Side-chain preferences of a nanobody designed against the toxin RelE

The target, RelE: MDYKIKFLKNVTEKDLPSLPIKIESRVNKAIQERLTVDPVNLGEPLYHSFKGFRRLRVGDYRIMYCADTTKHEVTIVTIGHRDTIYEKALKVLKNHVFQ

The starting nanobody: QVQLVESGGGLVQAGGSLRLSCAASGLTFSDYSVAWFRRAPGKEREFVAAILWSGGSTYYADSVKGRFTISRDHAKNTVSLQMNSLRPEDTAVYYCAAGQVFDSSTAADESDYRYWGQGTRVTVSA

Co-folded model of the target and the binder:
């Protein structure tokens, strides 16, 4: 059974529109081929401030997400360049109370 | 620069058929979910059909199920809508759209489609 993909509002309104078109295509492909199929094993777990979240790499970009294996849902929290993704993620998580 | 261009619209009698085509430049349709929406005169735009990335799964509005078929041609970078058994109520401007839709629960939500064509007019006479 495939996982349903949900995007936080900041992803659809800010992150996706800011990507270069080639990166957007590769992000879409990574979500389709990995996160809908096996988000637990095909992404890397994160720790400390990001405990409970996982990461996929797409070139110099990262997709941060969490997976609910009971509901079969993946929530995309943020997408961004490797140099800025964790600062962005802290702001997003602070606003969504995921602690 | 992304462009979606619809073609194949026209005037047809009820019971007839038309095939709409949508060609993309600046993006690869195989990396997107693609949908057709339509707007009849004086009405809001409504969902018609979608083809998702996930194995090419297809979804249809109830009003067109069994009559319309969406398909994708990866080699030509096009998406087509075969419309059979046309009815006067199918008269509308048909729009091609591409977006990040990964499951059927959001396939009909036009806010999930970021790239849009200009539309092609279909008129079905009684």
């Amino acid at each position: 059974m495939d996982y349903k993909i949900k995007f936080l509002k900041n992803v659809t309104e800010k992150d996706l529109p800011s990507l270069p078109i080639k990166i957007e295509s590769r992000v879409n492909k990574a979500i389709q081929e990995r996160l809908t199929v096996d988000p637990v094993n095909l992404g890397e777990p994160l720790y400390h401030s990001f405990k409970g979240f996982r990461r996929l790499r797409v070139g110099d970009y990262r997709i941060m997400y969490c997976a609910d294996t009971t509901k079969h849902e993946v929530t995309i929290v943020t997408i961004g360049h490797r140099d800025t993704i964790y600062e962005k993620a802290l702001k997003v998580l602070k606003n969504h109370v995921f602690q | 620069q992304v462009q979606l261009v619809e073609s194949g619209g026209g005037l047809v009698q009820a019971g007839g058929s038309l095939r709409l085509s949508c060609a993309a430049s600046g993006l690869t349709f195989s990396d997107y979910s693609v949908a057709w929406f339509r707007r009849a005169p004086g009405k809001e735009r409504e969902f018609v059909a979608a083809i998702l990335w996930s194995g090419g799964s297809t979804y249809y509005a109830d009003s067109v199920k069994g009559r319309f078929t969406i398909s994708r041609d990866h080699a030509k970078n096009t998406v087509s809508l075969q419309m059979n058994s046309l009815r006067p109520e199918d008269t509308a401007v048909y729009y091609c759209a591409a977006g990040q839709v990964f499951d059927s629960s959001t396939a009909a939500d036009e806010s999930d489609y970021r790239y849009w064509g200009q539309g092609t007019r279909v008129t079905v006479s009684a």

The modelled site on RelE combined a helical surface with a neighbouring strand. The helices supplied Thr12, Leu16, Pro17, Ile21, Glu24, Ser25, Asn28, Ile31, Gln32 and Thr36, and the strand supplied Lys4, Ile5 and Phe7. Residues are numbered sequentially along each chain, so nanobody positions follow no antibody numbering scheme.

All structures and effects on binding described here are a prediction model's estimates, presumably sensible but never measured. Each mutant was made from the best design so far and compared with it. At first that was the starting nanobody, which could not be placed on RelE with confidence.

Mutant 1. Changing the nanobody's arginine 114 to tyrosine, in CDR3, was predicted to weaken binding. The mutation exchanged a long, positively charged side chain for a neutral aromatic one. Neither version had a dependable position on RelE, so no particular contact could account for the loss. Arg114 stayed.

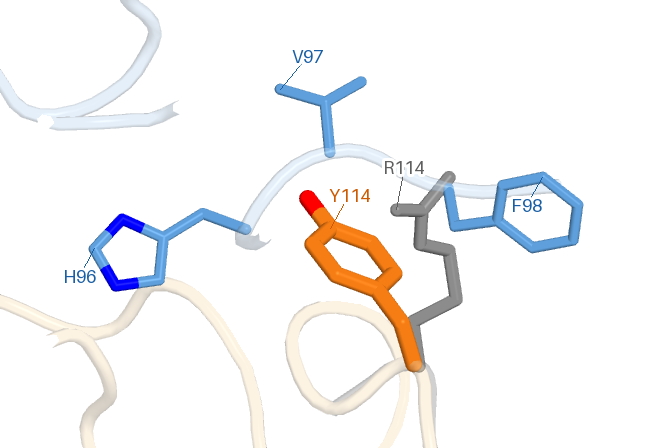
Arginine 114 (gray) to tyrosine (orange) near RelE His96, Val97 and Phe98 (blue), with the earlier nanobody laid onto the mutant's pose. The close-ups each come from a single predicted structure, whose polar contacts are dashed; the text follows the consensus of the predictions, so the two can differ.

Mutant 2. Tyrosine 32 to phenylalanine, in CDR1, was also expected to weaken binding. This kept the aromatic ring and removed only its hydroxyl group. The placement of the nanobody was uncertain before and after, which left the result without a structural explanation, and the mutant was set aside.

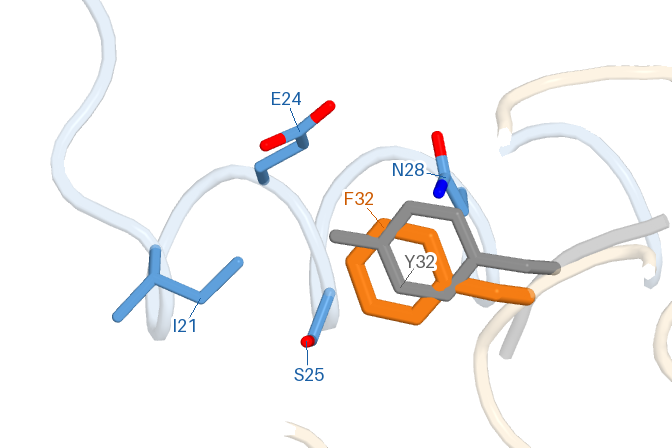
Tyrosine 32 to phenylalanine, with RelE Ile21, Glu24, Ser25 and Asn28.

Mutant 3. Predicted binding weakened on mutating aspartate 103 to isoleucine in CDR3. A short acidic side chain became a branched hydrocarbon with no hydrogen-bonding groups. The complex remained poorly defined, so the partners of either residue could not be identified, and Asp103 was retained.

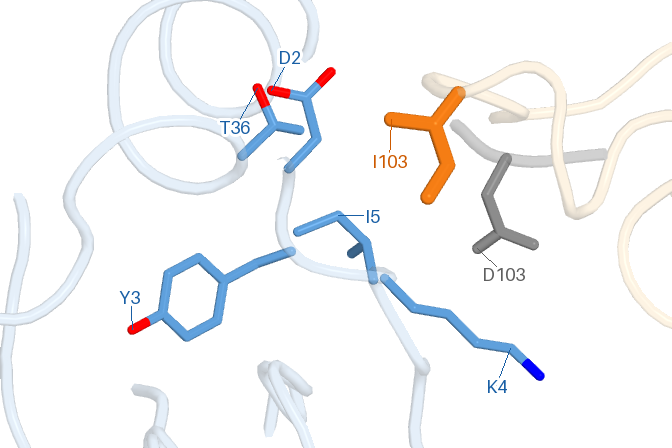
Aspartate 103 to isoleucine, with RelE Asp2, Tyr3, Lys4, Ile5 and Thr36.

Mutant 4. Next door in CDR3, phenylalanine 102 to arginine was predicted to weaken binding. A flexible, charged group is much more costly to bury than a phenyl ring. Whether that mattered here was unclear, because neither design settled convincingly on the target. Phe102 stayed.

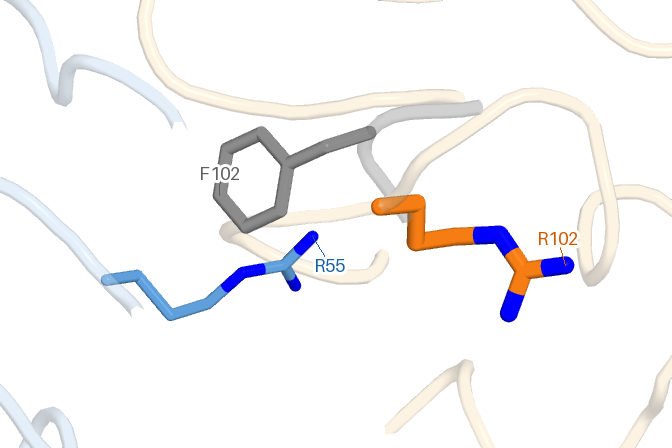
Phenylalanine 102 to arginine near RelE Arg55, with the earlier nanobody superimposed on the mutant's pose.

Mutant 5. Aspartate 103 to leucine gave weaker computed binding, again without a trustworthy model of the complex. Leucine and isoleucine branch at different points, yet both did worse than aspartate. That suggested a preference for a small or polar residue at this CDR3 position. The starting nanobody remained the best design so far.

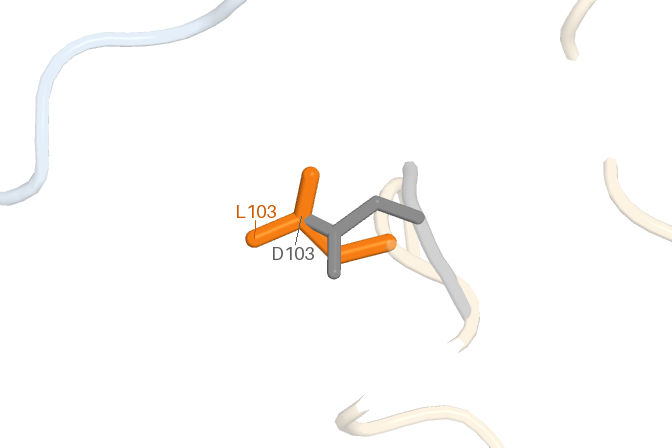
Aspartate 103 to leucine, with the earlier nanobody laid onto the mutant's pose and no RelE residue near enough to draw.

Mutant 6. Tyrosine 32 to phenylalanine in CDR1, together with glutamine 100 to asparagine in CDR3, was predicted to strengthen binding. The nanobody now took up a well-defined position. Its Phe32 lay against RelE Ile21, Glu24 and Ser25, while its Asn100 touched RelE Leu16 and formed hydrogen bonds to Glu24 and Asn28. Asparagine carries the same amide as glutamine on a side chain one carbon shorter, which may have suited the distance to these polar residues, a helical turn apart. Since Phe32 alone had been unfavorable in mutant 2, the gain appeared to need Asn100, although that mutation was never tried by itself. Both mutations were carried forward.

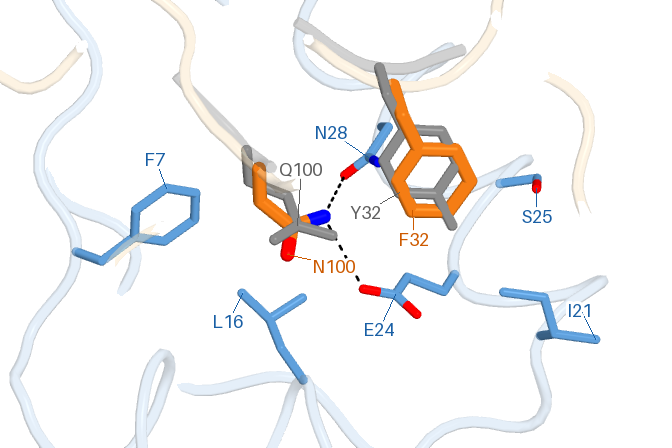
Glutamine 100 to asparagine and tyrosine 32 to phenylalanine, with RelE Phe7, Leu16, Ile21, Glu24, Ser25 and Asn28.

Mutant 7. Combining leucine 27 to alanine in CDR1 with arginine 114 to leucine in CDR3 greatly weakened predicted binding. Leu27 had only grazed RelE Ile21, whereas Arg114 had rested on RelE Pro17 and made a salt bridge with Glu24. The mutant could no longer be placed reliably. Loss of the charge pair seemed the likelier cause, since leucine cannot replace it, but this mutant did not separate the two mutations. Neither was kept.

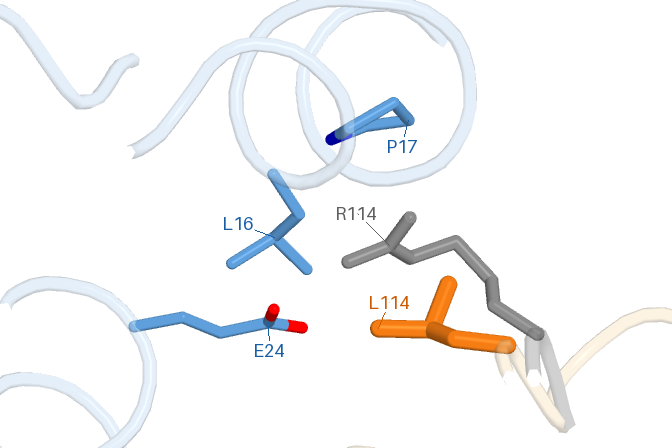
Arginine 114 to leucine beside RelE Leu16, Pro17 and Glu24, with the mutant laid onto the earlier design's pose.

Mutant 8. Mutating phenylalanine 102 to histidine was expected to weaken binding. In the best design so far, this CDR3 ring spanned the two parts of the site, contacting RelE Ile5 and Phe7 on the strand and Asn28, Ile31 and Gln32 on the helix. With histidine, the arrangement of the complex became uncertain. Its smaller, more polar ring was probably a poor match for this largely hydrophobic patch, and Phe102 stayed.

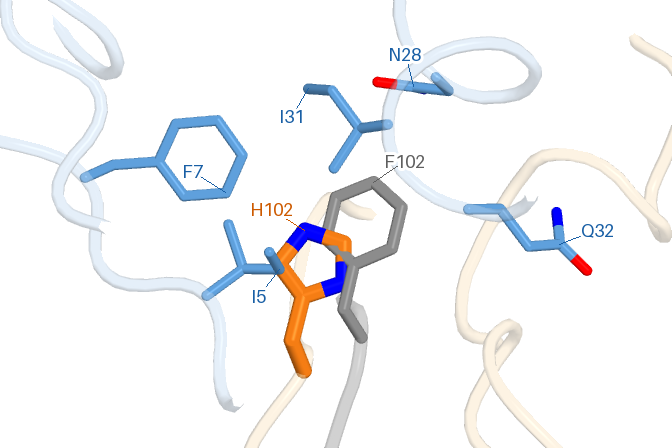
Phenylalanine 102 to histidine, with RelE Ile5, Phe7, Asn28, Ile31 and Gln32.

Mutant 9. Phenylalanine 102 to tyrosine likewise weakened modelled binding. Tyrosine preserved the ring that had sat between RelE's strand and helix, yet confidence in the pose was lost. The added hydroxyl may have lacked room or a hydrogen-bonding partner there. Together with the arginine and histidine results, this suggested that the patch disfavored polar groups. Phe102 was again retained.

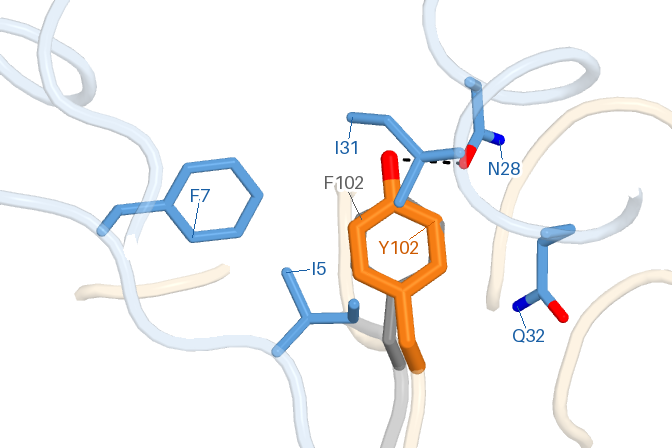
Phenylalanine 102 to tyrosine, with RelE Ile5, Phe7, Asn28, Ile31 and Gln32.

Mutant 10. Further along CDR3, aspartate 112 to leucine was predicted to strengthen binding by a wide margin. The aspartate had made no consistent contact with RelE, and the leucine only brushed the target's Phe7 and Thr12. Such light contact did not by itself explain so large a gain. Removing an unpaired charge from beside a hydrophobic surface may have helped, as may a change in the loop's preferred shape. Leu112 joined Phe32 and Asn100 in the best design so far.

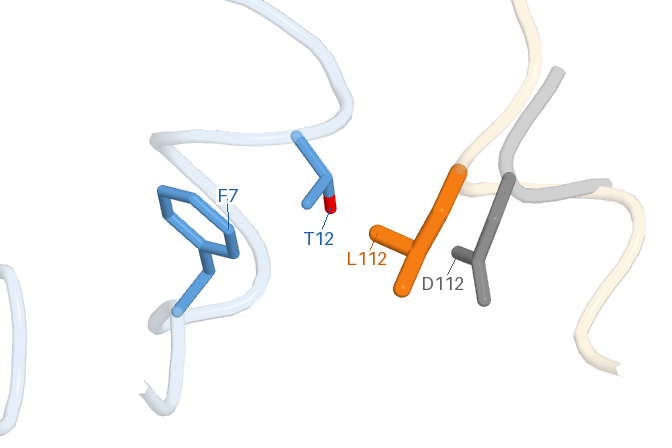
Aspartate 112 to leucine, with RelE Phe7 and Thr12.

Mutant 11. With arginine 114 changed to serine, computed binding weakened sharply. Serine is uncharged and too short to reproduce the arginine's salt bridge to RelE Glu24 or much of its packing against Pro17, and the mutant had no reliable placement. Unlike mutant 7, this one isolated position 114. Tyrosine, leucine and serine all lacked the positive charge and all appeared in poorer designs, consistent with an important role for the salt bridge. Arg114 was kept.

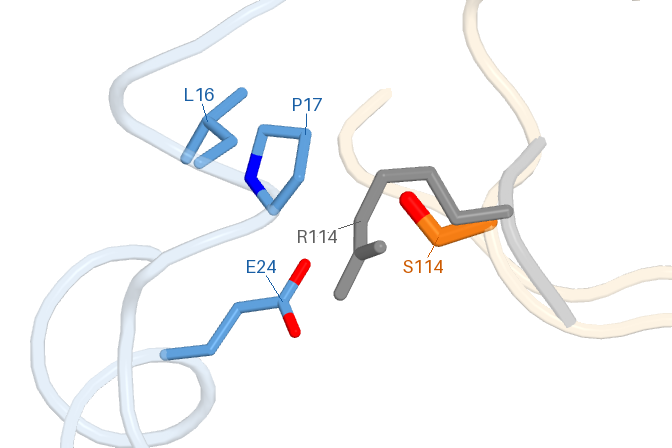
Arginine 114 to serine beside RelE Leu16, Pro17 and Glu24, with the mutant superimposed on the earlier design's pose.

Mutant 12. In CDR2, tryptophan 53 to glutamine strengthened predicted binding. The tryptophan had leaned on RelE Lys29 and Gln32, and the glutamine kept only the contact with Gln32. The gain therefore could not be traced to any added contact. A flexible amide may simply have suited this polar stretch of helix better than a bulky indole ring. Gln53 was carried forward.

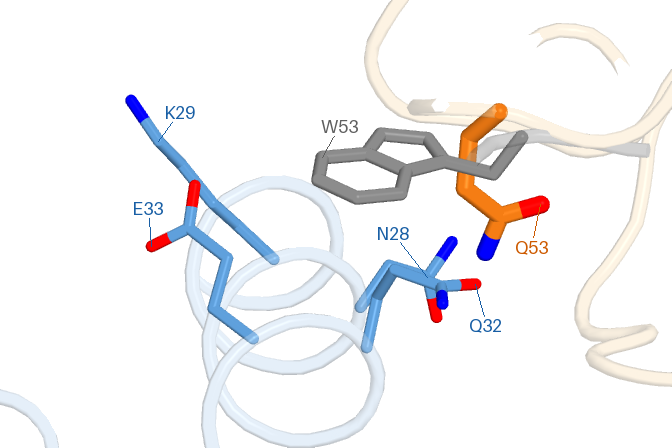
Tryptophan 53 to glutamine, with RelE Asn28, Lys29, Gln32 and Glu33.

Mutant 13. Returning phenylalanine 32 to tyrosine was predicted to weaken binding substantially. Phe32 had packed against RelE Ile21, Glu24 and Ser25. Tyr32 formed hydrogen bonds to Glu24 and Ser25 but packed only against Glu24, and elsewhere the nanobody's Ser54 gained a hydrogen bond to RelE Gln32. New hydrogen bonds often just replace bonds to water, so these may not have repaid the lost hydrophobic contact with Ile21. Tyrosine had been the better residue in the starting nanobody, so the preference for phenylalanine apparently depended on the other mutations now present. Phe32 stayed.

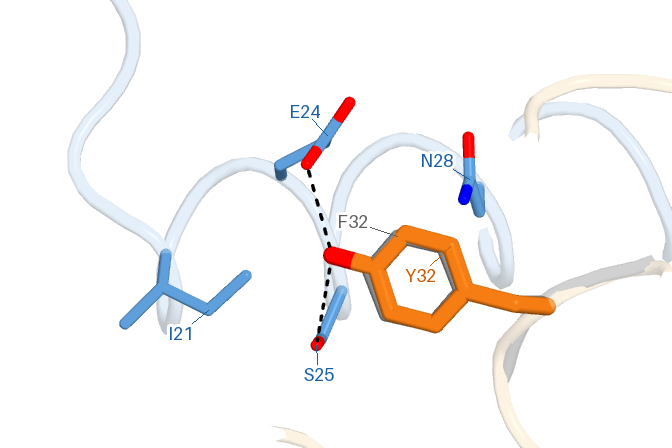
Phenylalanine 32 to tyrosine, with RelE Ile21, Glu24, Ser25 and Asn28.

Mutant 14. Leucine 27 to glycine in CDR1, paired with phenylalanine 102 to leucine in CDR3, left modelled binding far weaker. By this stage Leu27 packed against RelE Ile21, and Phe102 still covered the patch around Ile5, Phe7 and Ile31. The mutant lost its well-defined position. Glycine removed a side chain and could have loosened CDR1, while leucine offered less surface than a flat ring. Either or both could have been responsible, and neither was adopted.

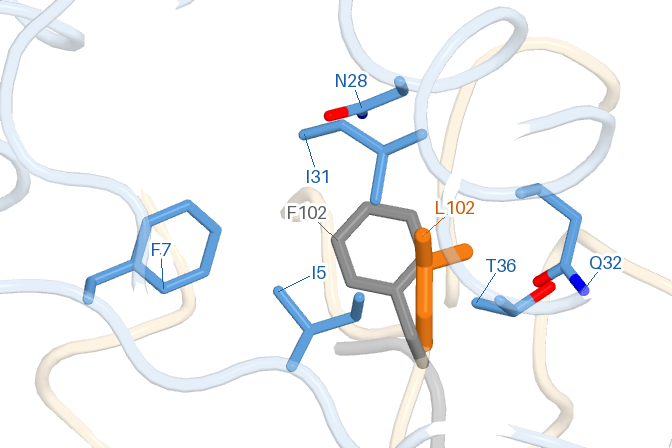
Phenylalanine 102 to leucine among RelE Ile5, Phe7, Asn28, Ile31, Gln32 and Thr36, with the mutant laid onto the earlier design's pose.

Mutant 15. Phenylalanine 32 to tyrosine in CDR1 and glycine 99 to alanine in CDR3 were together expected to weaken binding greatly. Phe32 had lain along the RelE helix, and Gly99 had made glancing contact with the target's Asn28. After the mutations, no dependable pose remained. Tyr32 alone had caused a large loss in mutant 13, so this result said little about whether position 99 had room for a methyl group. Both mutations were dropped.

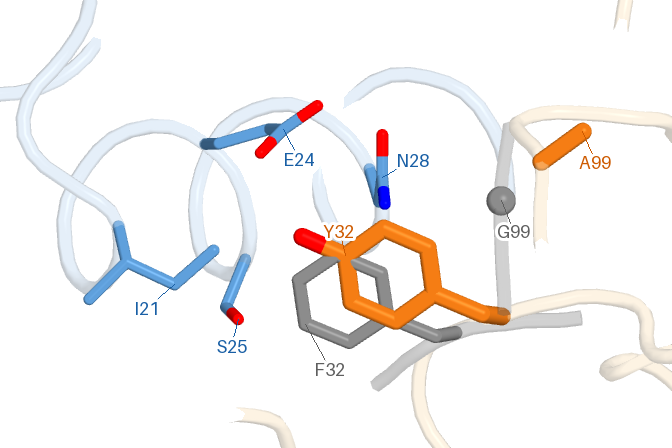
Phenylalanine 32 to tyrosine and glycine 99 to alanine, with RelE Ile21, Glu24, Ser25 and Asn28.

Mutant 16. Two CDR1 mutations, glycine 26 to tryptophan and aspartate 31 to asparagine, produced a large drop in predicted binding. Gly26 had just reached RelE Ile21, while Asp31 had rested against Ser25 and hydrogen-bonded through its own backbone to Asn28. The mutant's placement was uncertain. Asparagine could in principle have kept that backbone bond, which left the bulk of tryptophan, the loss of glycine's flexibility and the missing negative charge as possible causes. They could not be told apart, and neither mutation was kept.

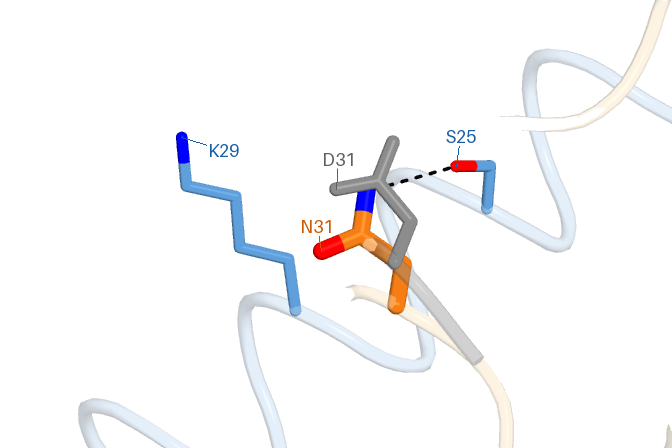
Aspartate 31 to asparagine, with RelE Ser25 and Lys29.

The best design overall was mutant 12, which combined tyrosine 32 to phenylalanine, tryptophan 53 to glutamine, glutamine 100 to asparagine and aspartate 112 to leucine. It was predicted to bind far more strongly than the starting nanobody, and its interface was modelled with confidence.

Its sequence: QVQLVESGGGLVQAGGSLRLSCAASGLTFSDFSVAWFRRAPGKEREFVAAILQSGGSTYYADSVKGRFTISRDHAKNTVSLQMNSLRPEDTAVYYCAAGNVFDSSTAADESLYRYWGQGTRVTVSA

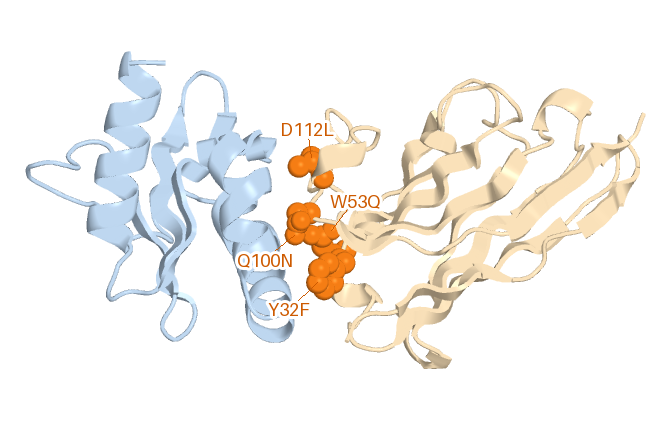
The whole final complex, with RelE in pale blue, the nanobody in pale orange and the side chains that differ from the start as orange spheres.

The predictions favored a binder that surrounded RelE Glu24 with polar partners from CDR3. Arg114 supplied the salt bridge, along with packing against the target's Pro17 and a hydrogen bond to the backbone of Leu16. The short amide residue Asn100 bonded to Glu24 and Asn28, and Tyr115, which was never varied, also bonded to Glu24. At the strand, the nanobody's Asp103 lay against Lys4 and hydrogen-bonded to the backbone of Ile5, a plausible reason to keep that position polar.

They also favored nonpolar cover for two hydrophobic areas of RelE. The patch formed by Ile5, Phe7 and Ile31 was best served by phenylalanine at nanobody position 102, with leucine preferred to aspartate nearby at 112. RelE Ile21 was covered by the nanobody's Val2, Leu27, Phe32 and Tyr115. At position 53, facing RelE Gln32, glutamine was preferred to tryptophan.

The predictions argued against removing the charge at nanobody position 114, adding polarity at 102, placing branched hydrocarbons at 103, or restoring the hydroxyl at 32 once the other mutations were in place. Positions 26, 27, 31 and 99 were changed only in double mutants, so the case for leaving each of them alone was less certain.